Variants of an antibody Fv against a DUF3499 family protein

The target is a DUF3499 family protein from Acidimicrobiales: MRRSCARPGCGEPAVVTLSYDYRAATVWLEPLAPEAHPMTHDLCERHAARTAPPRGWQLVMGSATPARPEPLLAS

The starting Fv, with heavy (H:) and light (L:) chains each numbered sequentially, is: VH: QVQLVQSGAEVKKPGASVKVSCKASGYTFTDYFINWVRQATGQGLEWMGWMDPKNGITGYAQKFQGRVTMTRNTSISTAYMELSSLRSEDTAVYYCAREKPFPDLDDDDDEEVWGQGTTVTVSS VL: QSVLTQPPSVSAAPGQKVTISCSGSSSIIRNNLVYWYQQLPGTAPKLLIYSNDDRASGIPDRFSGSKSGTSATLGITGLQTGDEADYYCGTQDTISGNPYVFGGGTKLTVL

The predicted pose of the binder on its target:
């Protein structure tokens, strides 16, 4: 079954996995992971596009390959 | 109501240290990052670093690495910024700011809230 | 060197429109989210726009943000005398290793 966006009340299909790490000060937005994980969050395209990292952190968008800064936002 | 109240103005000599406090109220202190930003008189804003009150983890701007320490006391909901080896160029207003929670998964529009600023004067 | 550049000042009459630019190296603006802040005289800064074009809570829609290539723009329509302030852009600086930088600021005068 398809997983839904983690934002309360959204209900749209998830297409992005959000993860983050304090030591790297980095947020990753990557294509939806094959399986859900308690330490990550599934987002629809719209909410992924509006994700703001903590100030002073990196936001990395991209493929399933090792993370690097890339624009992922289409909307 | 969410509020950040900073300690009063300080006058320091070159080579001294200053510690500015930022007391939070109206929200759960450990749920929000605190940033420190300074502004020299008639100049622009300069970001100094972030601190997560939940665990004390910090990230500092490279310019201040080695001179700045950002800490907190969660029992009194207070964040601190200490700047050492002061120079006249450190004369500025120092602000604390609470940013939105992360990850922000609520639909709510949580505000970014700033303290009133603390003037630090480093006089020769 | 990887400094965000803003015009030092802009001015316009009440009711008019103004834009404030924020330029950087091609990678800083293109690859990172841009924020805009207003600082009224004698006060702390206030967040206006986050993530390039999203208005912060309580900010009227006459304030807008946009980003194209190496430049970001704050637009203000229907200028009011109360809009007279300093305006700053800000972004992460993933290339220089500085986690966050502000532009030099733009003083808006409403004549």
């Amino acid at each position: 079954m398809r997983r839904s966006c983690a934002r309360p009340g959204c209900g749209e299909p998830a297409v992005v996995t959000l993860s983050y790490d304090y030591r790297a000060a980095t947020v990753w937005l990557e294509p939806l992971a094959p399986e859900a994980h308690p330490m990550t969050h599934d987002l629809c395209e719209r909410h992924a596009a509006r994700t703001a990292p903590p100030r002073g952190w990196q936001l990395v968008m991209g493929s399933a390959t090792p993370a690097r800064p890339e624009p992922l936002l289409a909307s | 109501q969410v509020q950040l109240v900073q300690s009063g103005a300080e006058v320091k000599k070159p080579g001294a240290s200053v510690k500015v406090s930022c007391k939070a109220s109206g929200y759960t202190f450990t749920d929000y990052f605190i940033n420190w930003v300074r502004q020299a008189t008639g100049q622009g804003l300069e970001w100094m670093g972030w601190m997560d009150p939940k665990n004390g983890i910090t990230g500092y701007a490279q310019k201040f690495q080695g001179r700045v320490t950002m800490t907190r006391n969660t029992s009194i909901s207070t964040a601190y910024m200490e700047l050492s080896s002061l120079r006249s160029e450190d004369t500025a207003v120092y602000y604390c700011a609470r940013e939105k929670p992360f990850p922000d998964l609520d639909d709510d529009d949580d505000e970014e809230v700033w303290g009133q600023g603390t003037t630090v004067t480093v006089s020769s | 060197q990887s400094v965000l550049t803003q015009p030092p000042s802009v001015s316009a009459a009440p009711g008019q429109k103004v834009t404030i630019s924020c330029s950087g190296s091609s990678s800083i603006i293109r690859n990172n989210l841009v924020y805009w802040y207003q600082q009224l005289p004698g006060t702390a800064p206030k967040l206006l726009i986050y993530s390039n074009d999203d208005r912060a809570s309580g900010i009227p829609d006459r304030f807008s943000g946009s980003k194209s290539g190496t430049s970001a723009t704050l637009g203000i329509t229907g200028l009011q005398t109360g809009d007279e302030a300093d305006y700053y852009c800000g972004t992460q600086d993933t290339i220089s290793g500085n986690p966050y930088v502000f532009g030099g600021g733009t003083k808006l005068t409403v004549l």

All structures and binding effects described here are computed predictions, not experimental measurements.

The first mutant changes L:glutamine 92 to asparagine in CDR-L3, where the glutamine touches target Trp57 and hydrogen-bonds to its backbone. Following this edit, the Fv is predicted to bind more strongly. The asparagine bonds to the backbone of both Gly56 and Trp57, suggesting that a shorter amide fits this target loop better. The edit is kept.

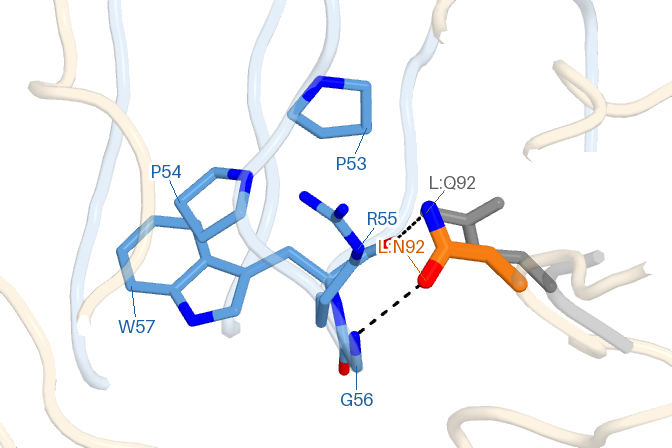
L:glutamine 92 to asparagine beside target Pro53 to Trp57, with the old side chain gray, the new one orange and target residues blue. Only one of the repeated predictions is pictured each time, with dashes for its possible hydrogen bonds; the text follows the consensus of the predictions, so the two can differ.

The next mutant changes L:leucine 33 to phenylalanine and L:tyrosine 35 to aspartate, CDR-L1 residues that touch target Ala52 and Arg55, respectively. The modelled Fv now binds more readily. The phenylalanine spans target Arg50, Thr51 and Ala52, the aspartate only grazes Arg55, and L:Asp53 gains a salt bridge to Arg50. The broader ring may be responsible, though this pairing cannot separate the edits. Both are carried forward.

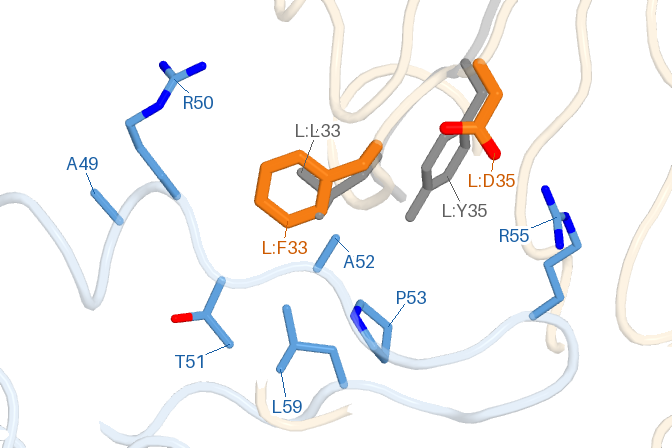
L:leucine 33 to phenylalanine and L:tyrosine 35 to aspartate, with target Ala49 to Pro53 and Arg55.

H:asparagine 35 to glutamate, at the edge of target Arg55, is combined with L:asparagine 92 to leucine, whose amide bonds to the target backbone at Pro54, Gly56 and Trp57. Predicted binding deteriorates sharply, and neither edit is kept. The complex cannot be modelled reliably, so its contacts are unknown. Leucine cannot make the amide's hydrogen bonds, but the glutamate may also contribute.

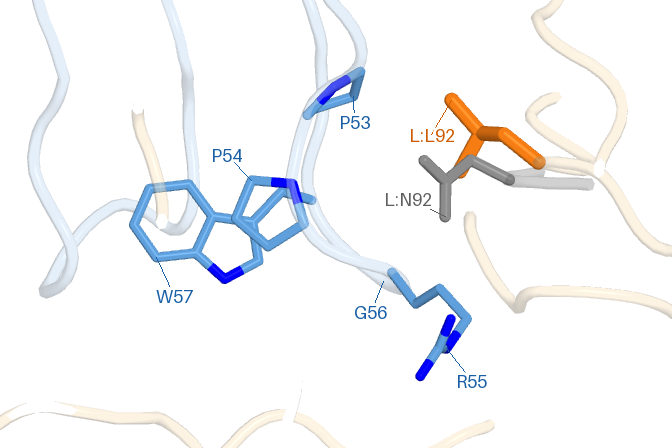
L:asparagine 92 to leucine, with target Pro53 to Trp57.

In CDR-H3, H:proline 103 to threonine replaces a ring resting against target Tyr20 and His41. The computed verdict is steady binding, and proline stays. The threonine touches target Leu18 instead, while H:Leu105 reaches target Ala6, apparently an even trade.

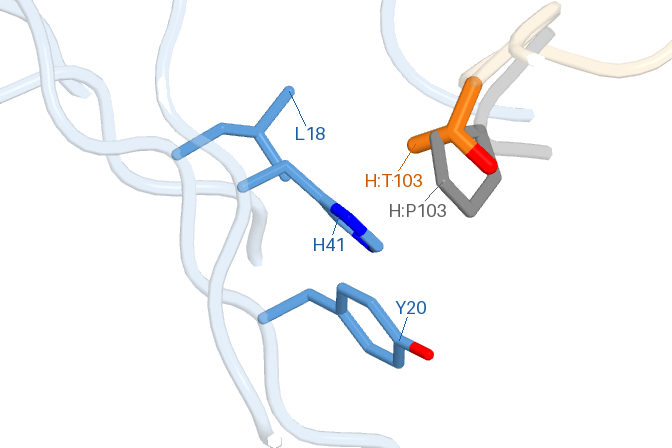
H:proline 103 to threonine, with target Leu18, Tyr20 and His41.

Another mutant pairs H:leucine 105 to tyrosine, beside target His41, with L:asparagine 92 to aspartate, at the backbone of the target's Gly56 loop. Following these edits, the Fv is expected to bind more weakly, and both are dropped. The tyrosine hydrogen-bonds to His41 and adds contacts with target Ala6, Arg7 and Pro8, whereas the aspartate keeps only the bond to Gly56. Losing the amide's hydrogen-bond donor may outweigh anything the tyrosine adds.

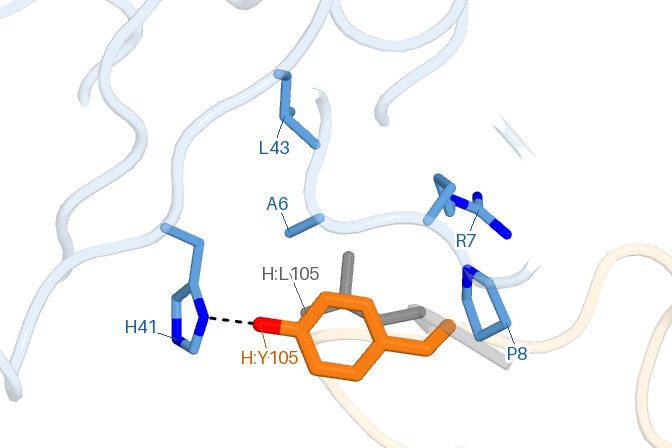
H:leucine 105 to tyrosine, with target Ala6, Arg7, Pro8 and His41.

In CDR-H2, H:asparagine 55 to serine shortens a residue that only brushes target Tyr22. The Fv now binds more readily in the prediction, and the edit is retained. The serine is equally peripheral, and H:Asp52 loses its hydrogen bond to Tyr22, so the contacts do not explain the gain.

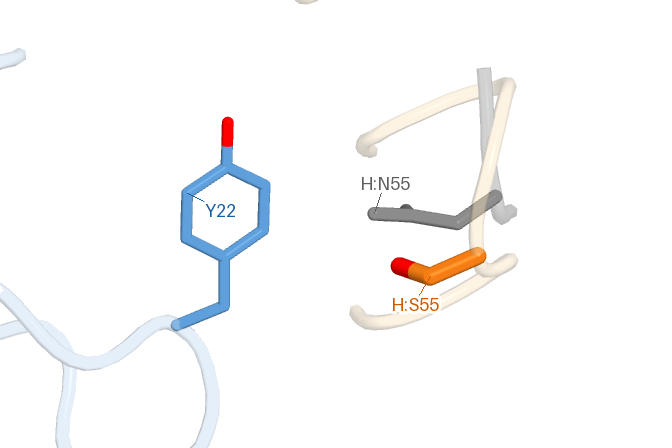
H:asparagine 55 to serine, with target Tyr22.

L:aspartate 35 to tyrosine restores the starting residue where the aspartate, in the best design so far, forms a salt bridge with target Arg55. Predicted binding remains comparable, and aspartate stays. The tyrosine lies against Arg55, H:Asp107 pairs with target Arg7, and H:Phe102 leaves target Thr51. This tolerance suggests that L:Phe33 supplied most of the earlier CDR-L1 gain.

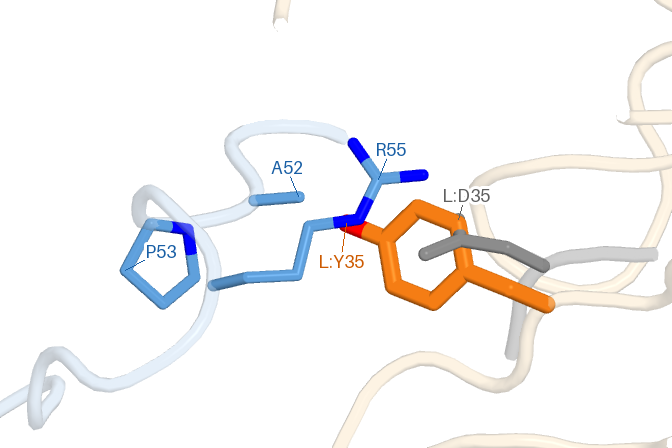
L:aspartate 35 to tyrosine, with target Ala52, Pro53 and Arg55.

H:asparagine 35 to arginine, in CDR-H1 near target Arg55, accompanies L:asparagine 92 to aspartate, where the amide bonds to the backbone of target Gly56. The computed verdict is much worse binding, and both edits are discarded. The aspartate keeps that bond, but the new arginine presses against Arg55, and contacts with target Thr51, Pro54 and Gln58 are lost elsewhere. Repulsion between the arginines probably adds to any cost of the aspartate.

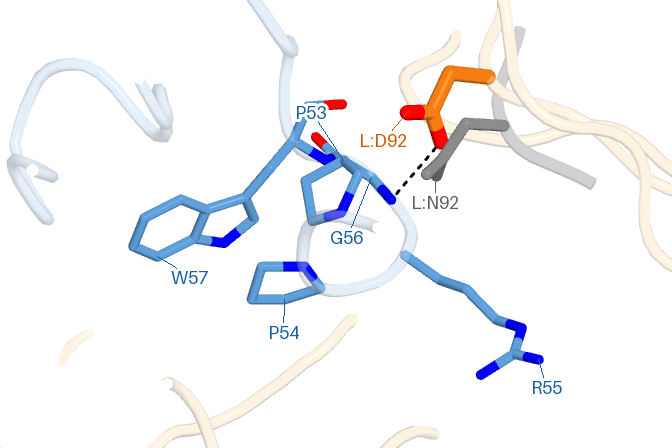
L:asparagine 92 to aspartate, with target Pro53 to Trp57.

The next mutant changes H:aspartate 52 to tyrosine and H:glutamate 99 to glycine. The aspartate touches target Tyr22, while the glutamate, in CDR-H3, meets target Pro54 and holds Arg55 by a salt bridge and a hydrogen bond to its backbone. Following these edits, the Fv is predicted to bind far more weakly, and neither is kept. The tyrosine touches and hydrogen-bonds to Tyr22, but glycine makes no lasting contact. Removal of the carboxylate is the likelier cause.

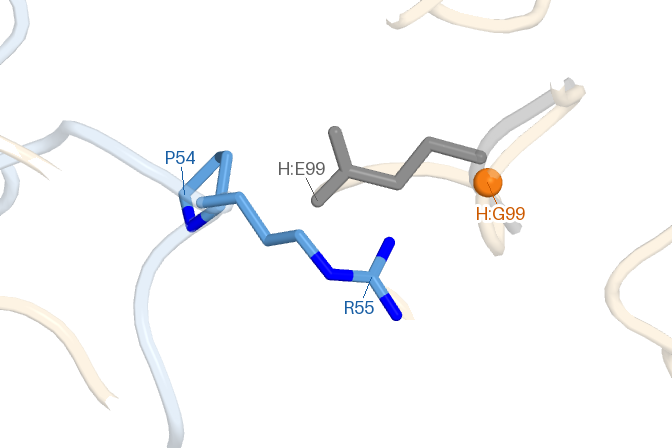
H:glutamate 99 to glycine, with target Pro54 and Arg55.

H:phenylalanine 33 to tyrosine alters a CDR-H1 ring set among target Tyr22, Pro54 and Trp57, while L:aspartate 54 to asparagine neutralizes a CDR-L2 salt-bridge partner of target Arg50. The modelled Fv now binds much less readily, and both edits are dropped. The tyrosine keeps the same neighbours and the asparagine hydrogen-bonds to Arg50, but H:Asp52 and H:Ile57 lose Tyr22, and L:Asp35 loses its bridge to target Arg55. A poorly accommodated hydroxyl, the missing charge or both could be responsible.

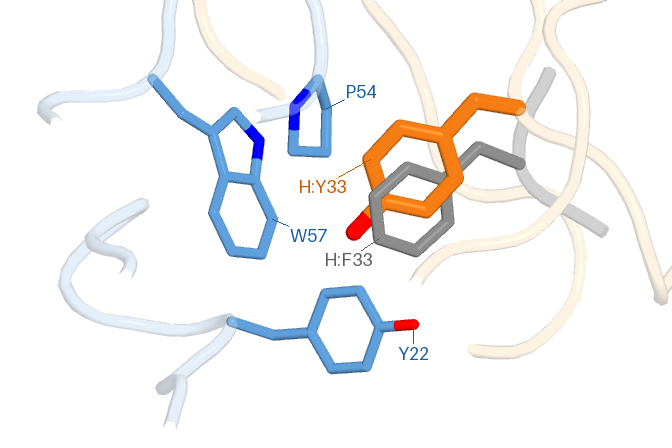
H:phenylalanine 33 to tyrosine, with target Tyr22, Pro54 and Trp57.

L:aspartate 54 to glutamate lengthens the same partner of target Arg50. Predicted binding remains comparable, and aspartate stays. The salt bridge persists and H:Asp107 gains one with target Arg7. The flexible Arg50 side chain seems to accept either acid.

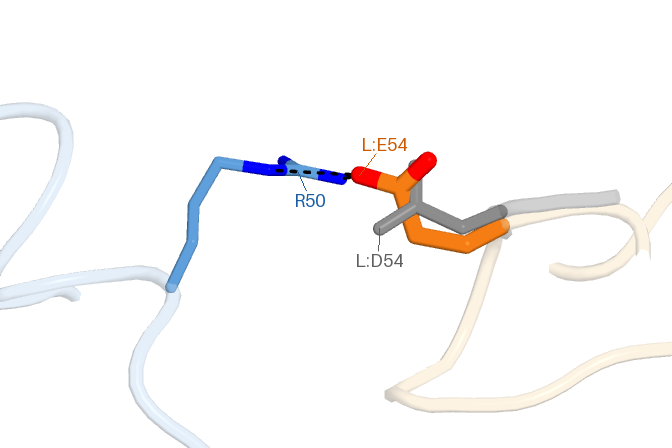
L:aspartate 54 to glutamate, with target Arg50.

H:aspartate 52 to phenylalanine, against target Tyr22, is paired with L:proline 99 to asparagine, a CDR-L3 position touching target Gly56. The computed verdict is improved binding, and both edits join the best design so far. The phenylalanine rests on Tyr22, while the asparagine scarcely reaches Gly56. H:Phe102 gains a backbone hydrogen bond to Tyr22 and contact with target Pro53, though L:Thr94 loses target Gln58. An aromatic neighbour may suit Tyr22 better than an acid, but neither edit is tested alone.

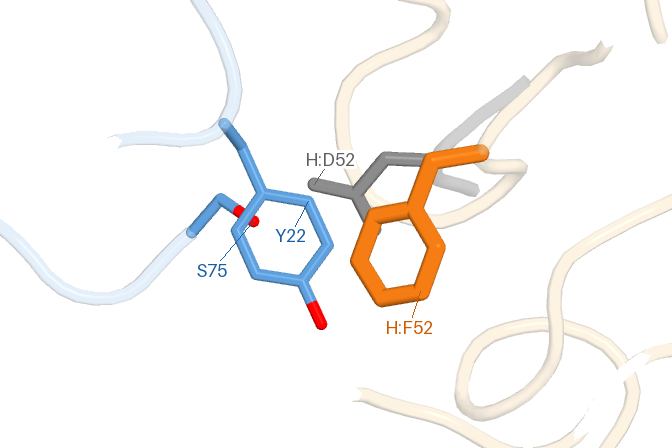
H:aspartate 52 to phenylalanine, with target Tyr22 and Ser75.

In CDR-H2, H:tryptophan 50 to tyrosine shrinks a ring that lies against target Trp57. Following this edit, the Fv is expected to bind about as strongly as before, and tryptophan stays. The tyrosine preserves the contact and adds a hydrogen bond to Trp57, perhaps offsetting its smaller surface.

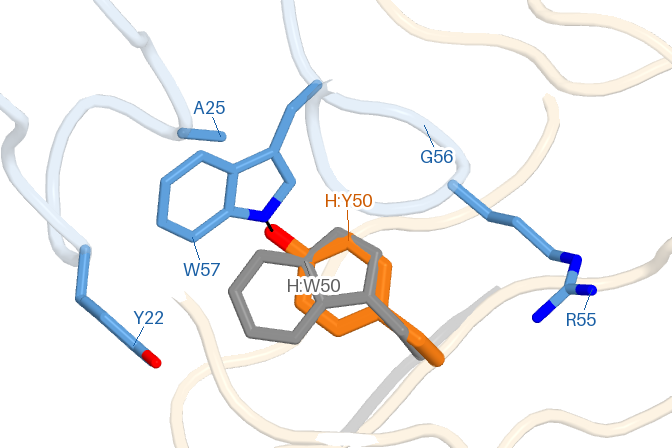
H:tryptophan 50 to tyrosine, with target Tyr22 and Arg55 to Trp57.

H:leucine 105 to isoleucine reshapes a CDR-H3 side chain touching target Arg7 and His41. The modelled Fv binds much as before, and leucine stays. Isoleucine meets target Ala6 and His41 and makes a backbone hydrogen bond to Arg7, while H:Ile57 loses target Tyr22. Either aliphatic shape appears adequate here.

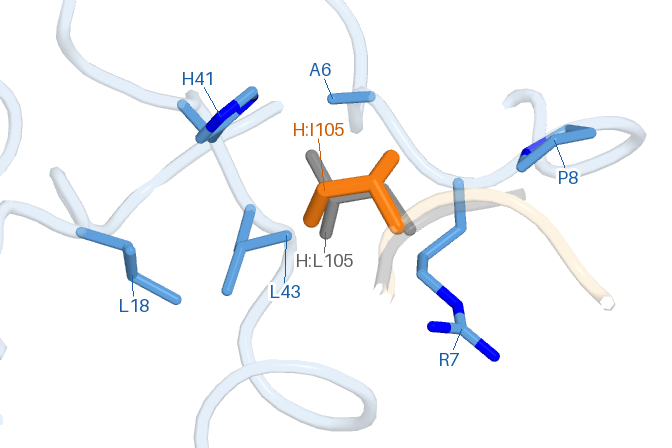
H:leucine 105 to isoleucine, with target Ala6, Arg7, His41 and Leu43.

H:leucine 105 to arginine places a charge at that same contact with target Arg7 and His41. Predicted binding deteriorates greatly, and the edit is rejected. The arginine finds no stable partner, and H:Phe102 loses its bond to target Tyr22 and its contacts with Thr51 and Pro53. Repulsion from Arg7 and the loss of a hydrophobic contact may together unsettle CDR-H3.

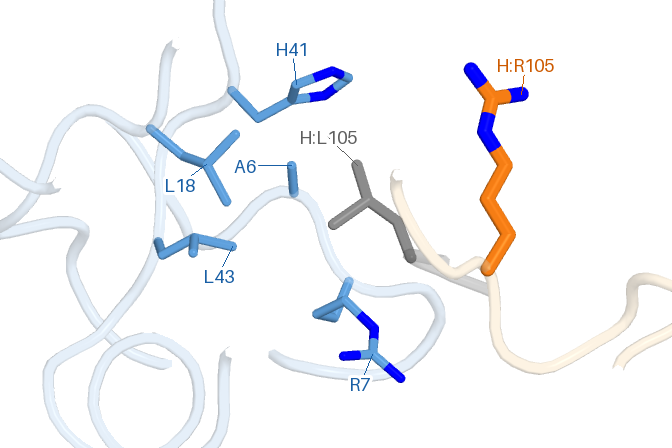
H:leucine 105 to arginine, with target Arg7, Leu18, His41 and Leu43.

The best design overall carries H:Phe52, H:Ser55, L:Phe33, L:Asp35, L:Asn92 and L:Asn99. It has a confidently modelled interface and is predicted to bind far more strongly than the starting Fv. Its sequence is: VH: QVQLVQSGAEVKKPGASVKVSCKASGYTFTDYFINWVRQATGQGLEWMGWMFPKSGITGYAQKFQGRVTMTRNTSISTAYMELSSLRSEDTAVYYCAREKPFPDLDDDDDEEVWGQGTTVTVSS VL: QSVLTQPPSVSAAPGQKVTISCSGSSSIIRNNFVDWYQQLPGTAPKLLIYSNDDRASGIPDRFSGSKSGTSATLGITGLQTGDEADYYCGTNDTISGNNYVFGGGTKLTVL

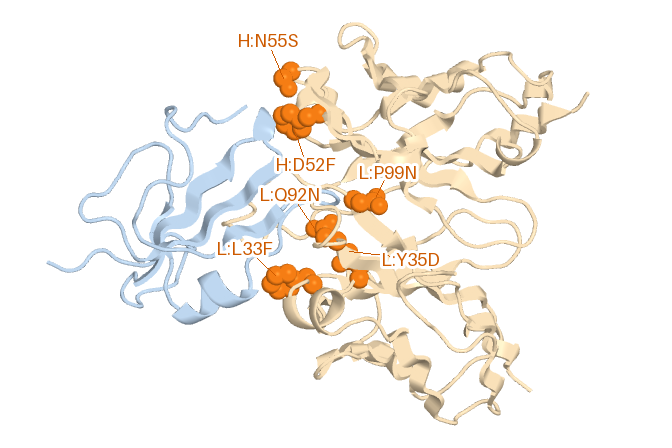
The final complex, with the target pale blue, the binder pale orange and side chains that differ from the start as orange spheres.

The predictions favor a binder built around the target loop from Pro53 to Trp57. Acids at H:99 and H:112 pair with its Arg55, and a short amide at L:92 bonds to its backbone. Aromatic rings cover the neighbouring target surface: H:Phe33 and H:Phe52 at Tyr22, tryptophan or tyrosine at H:50 against Trp57, H:Phe102 across Leu18, Tyr20, Val27 and Pro54, and L:Phe33 along Arg50 to Pro53. Acids at L:53, L:54 and H:107 meet target Arg50 and Arg7, while leucine or isoleucine suits H:105.

The predictions disfavor positive charge beside the target's arginines, most clearly at H:105. On the less certain evidence of paired edits, they also argue against a charge at H:35, removing the acid at H:99 or L:54, replacing the amide at L:92, and adding a hydroxyl to H:Phe33.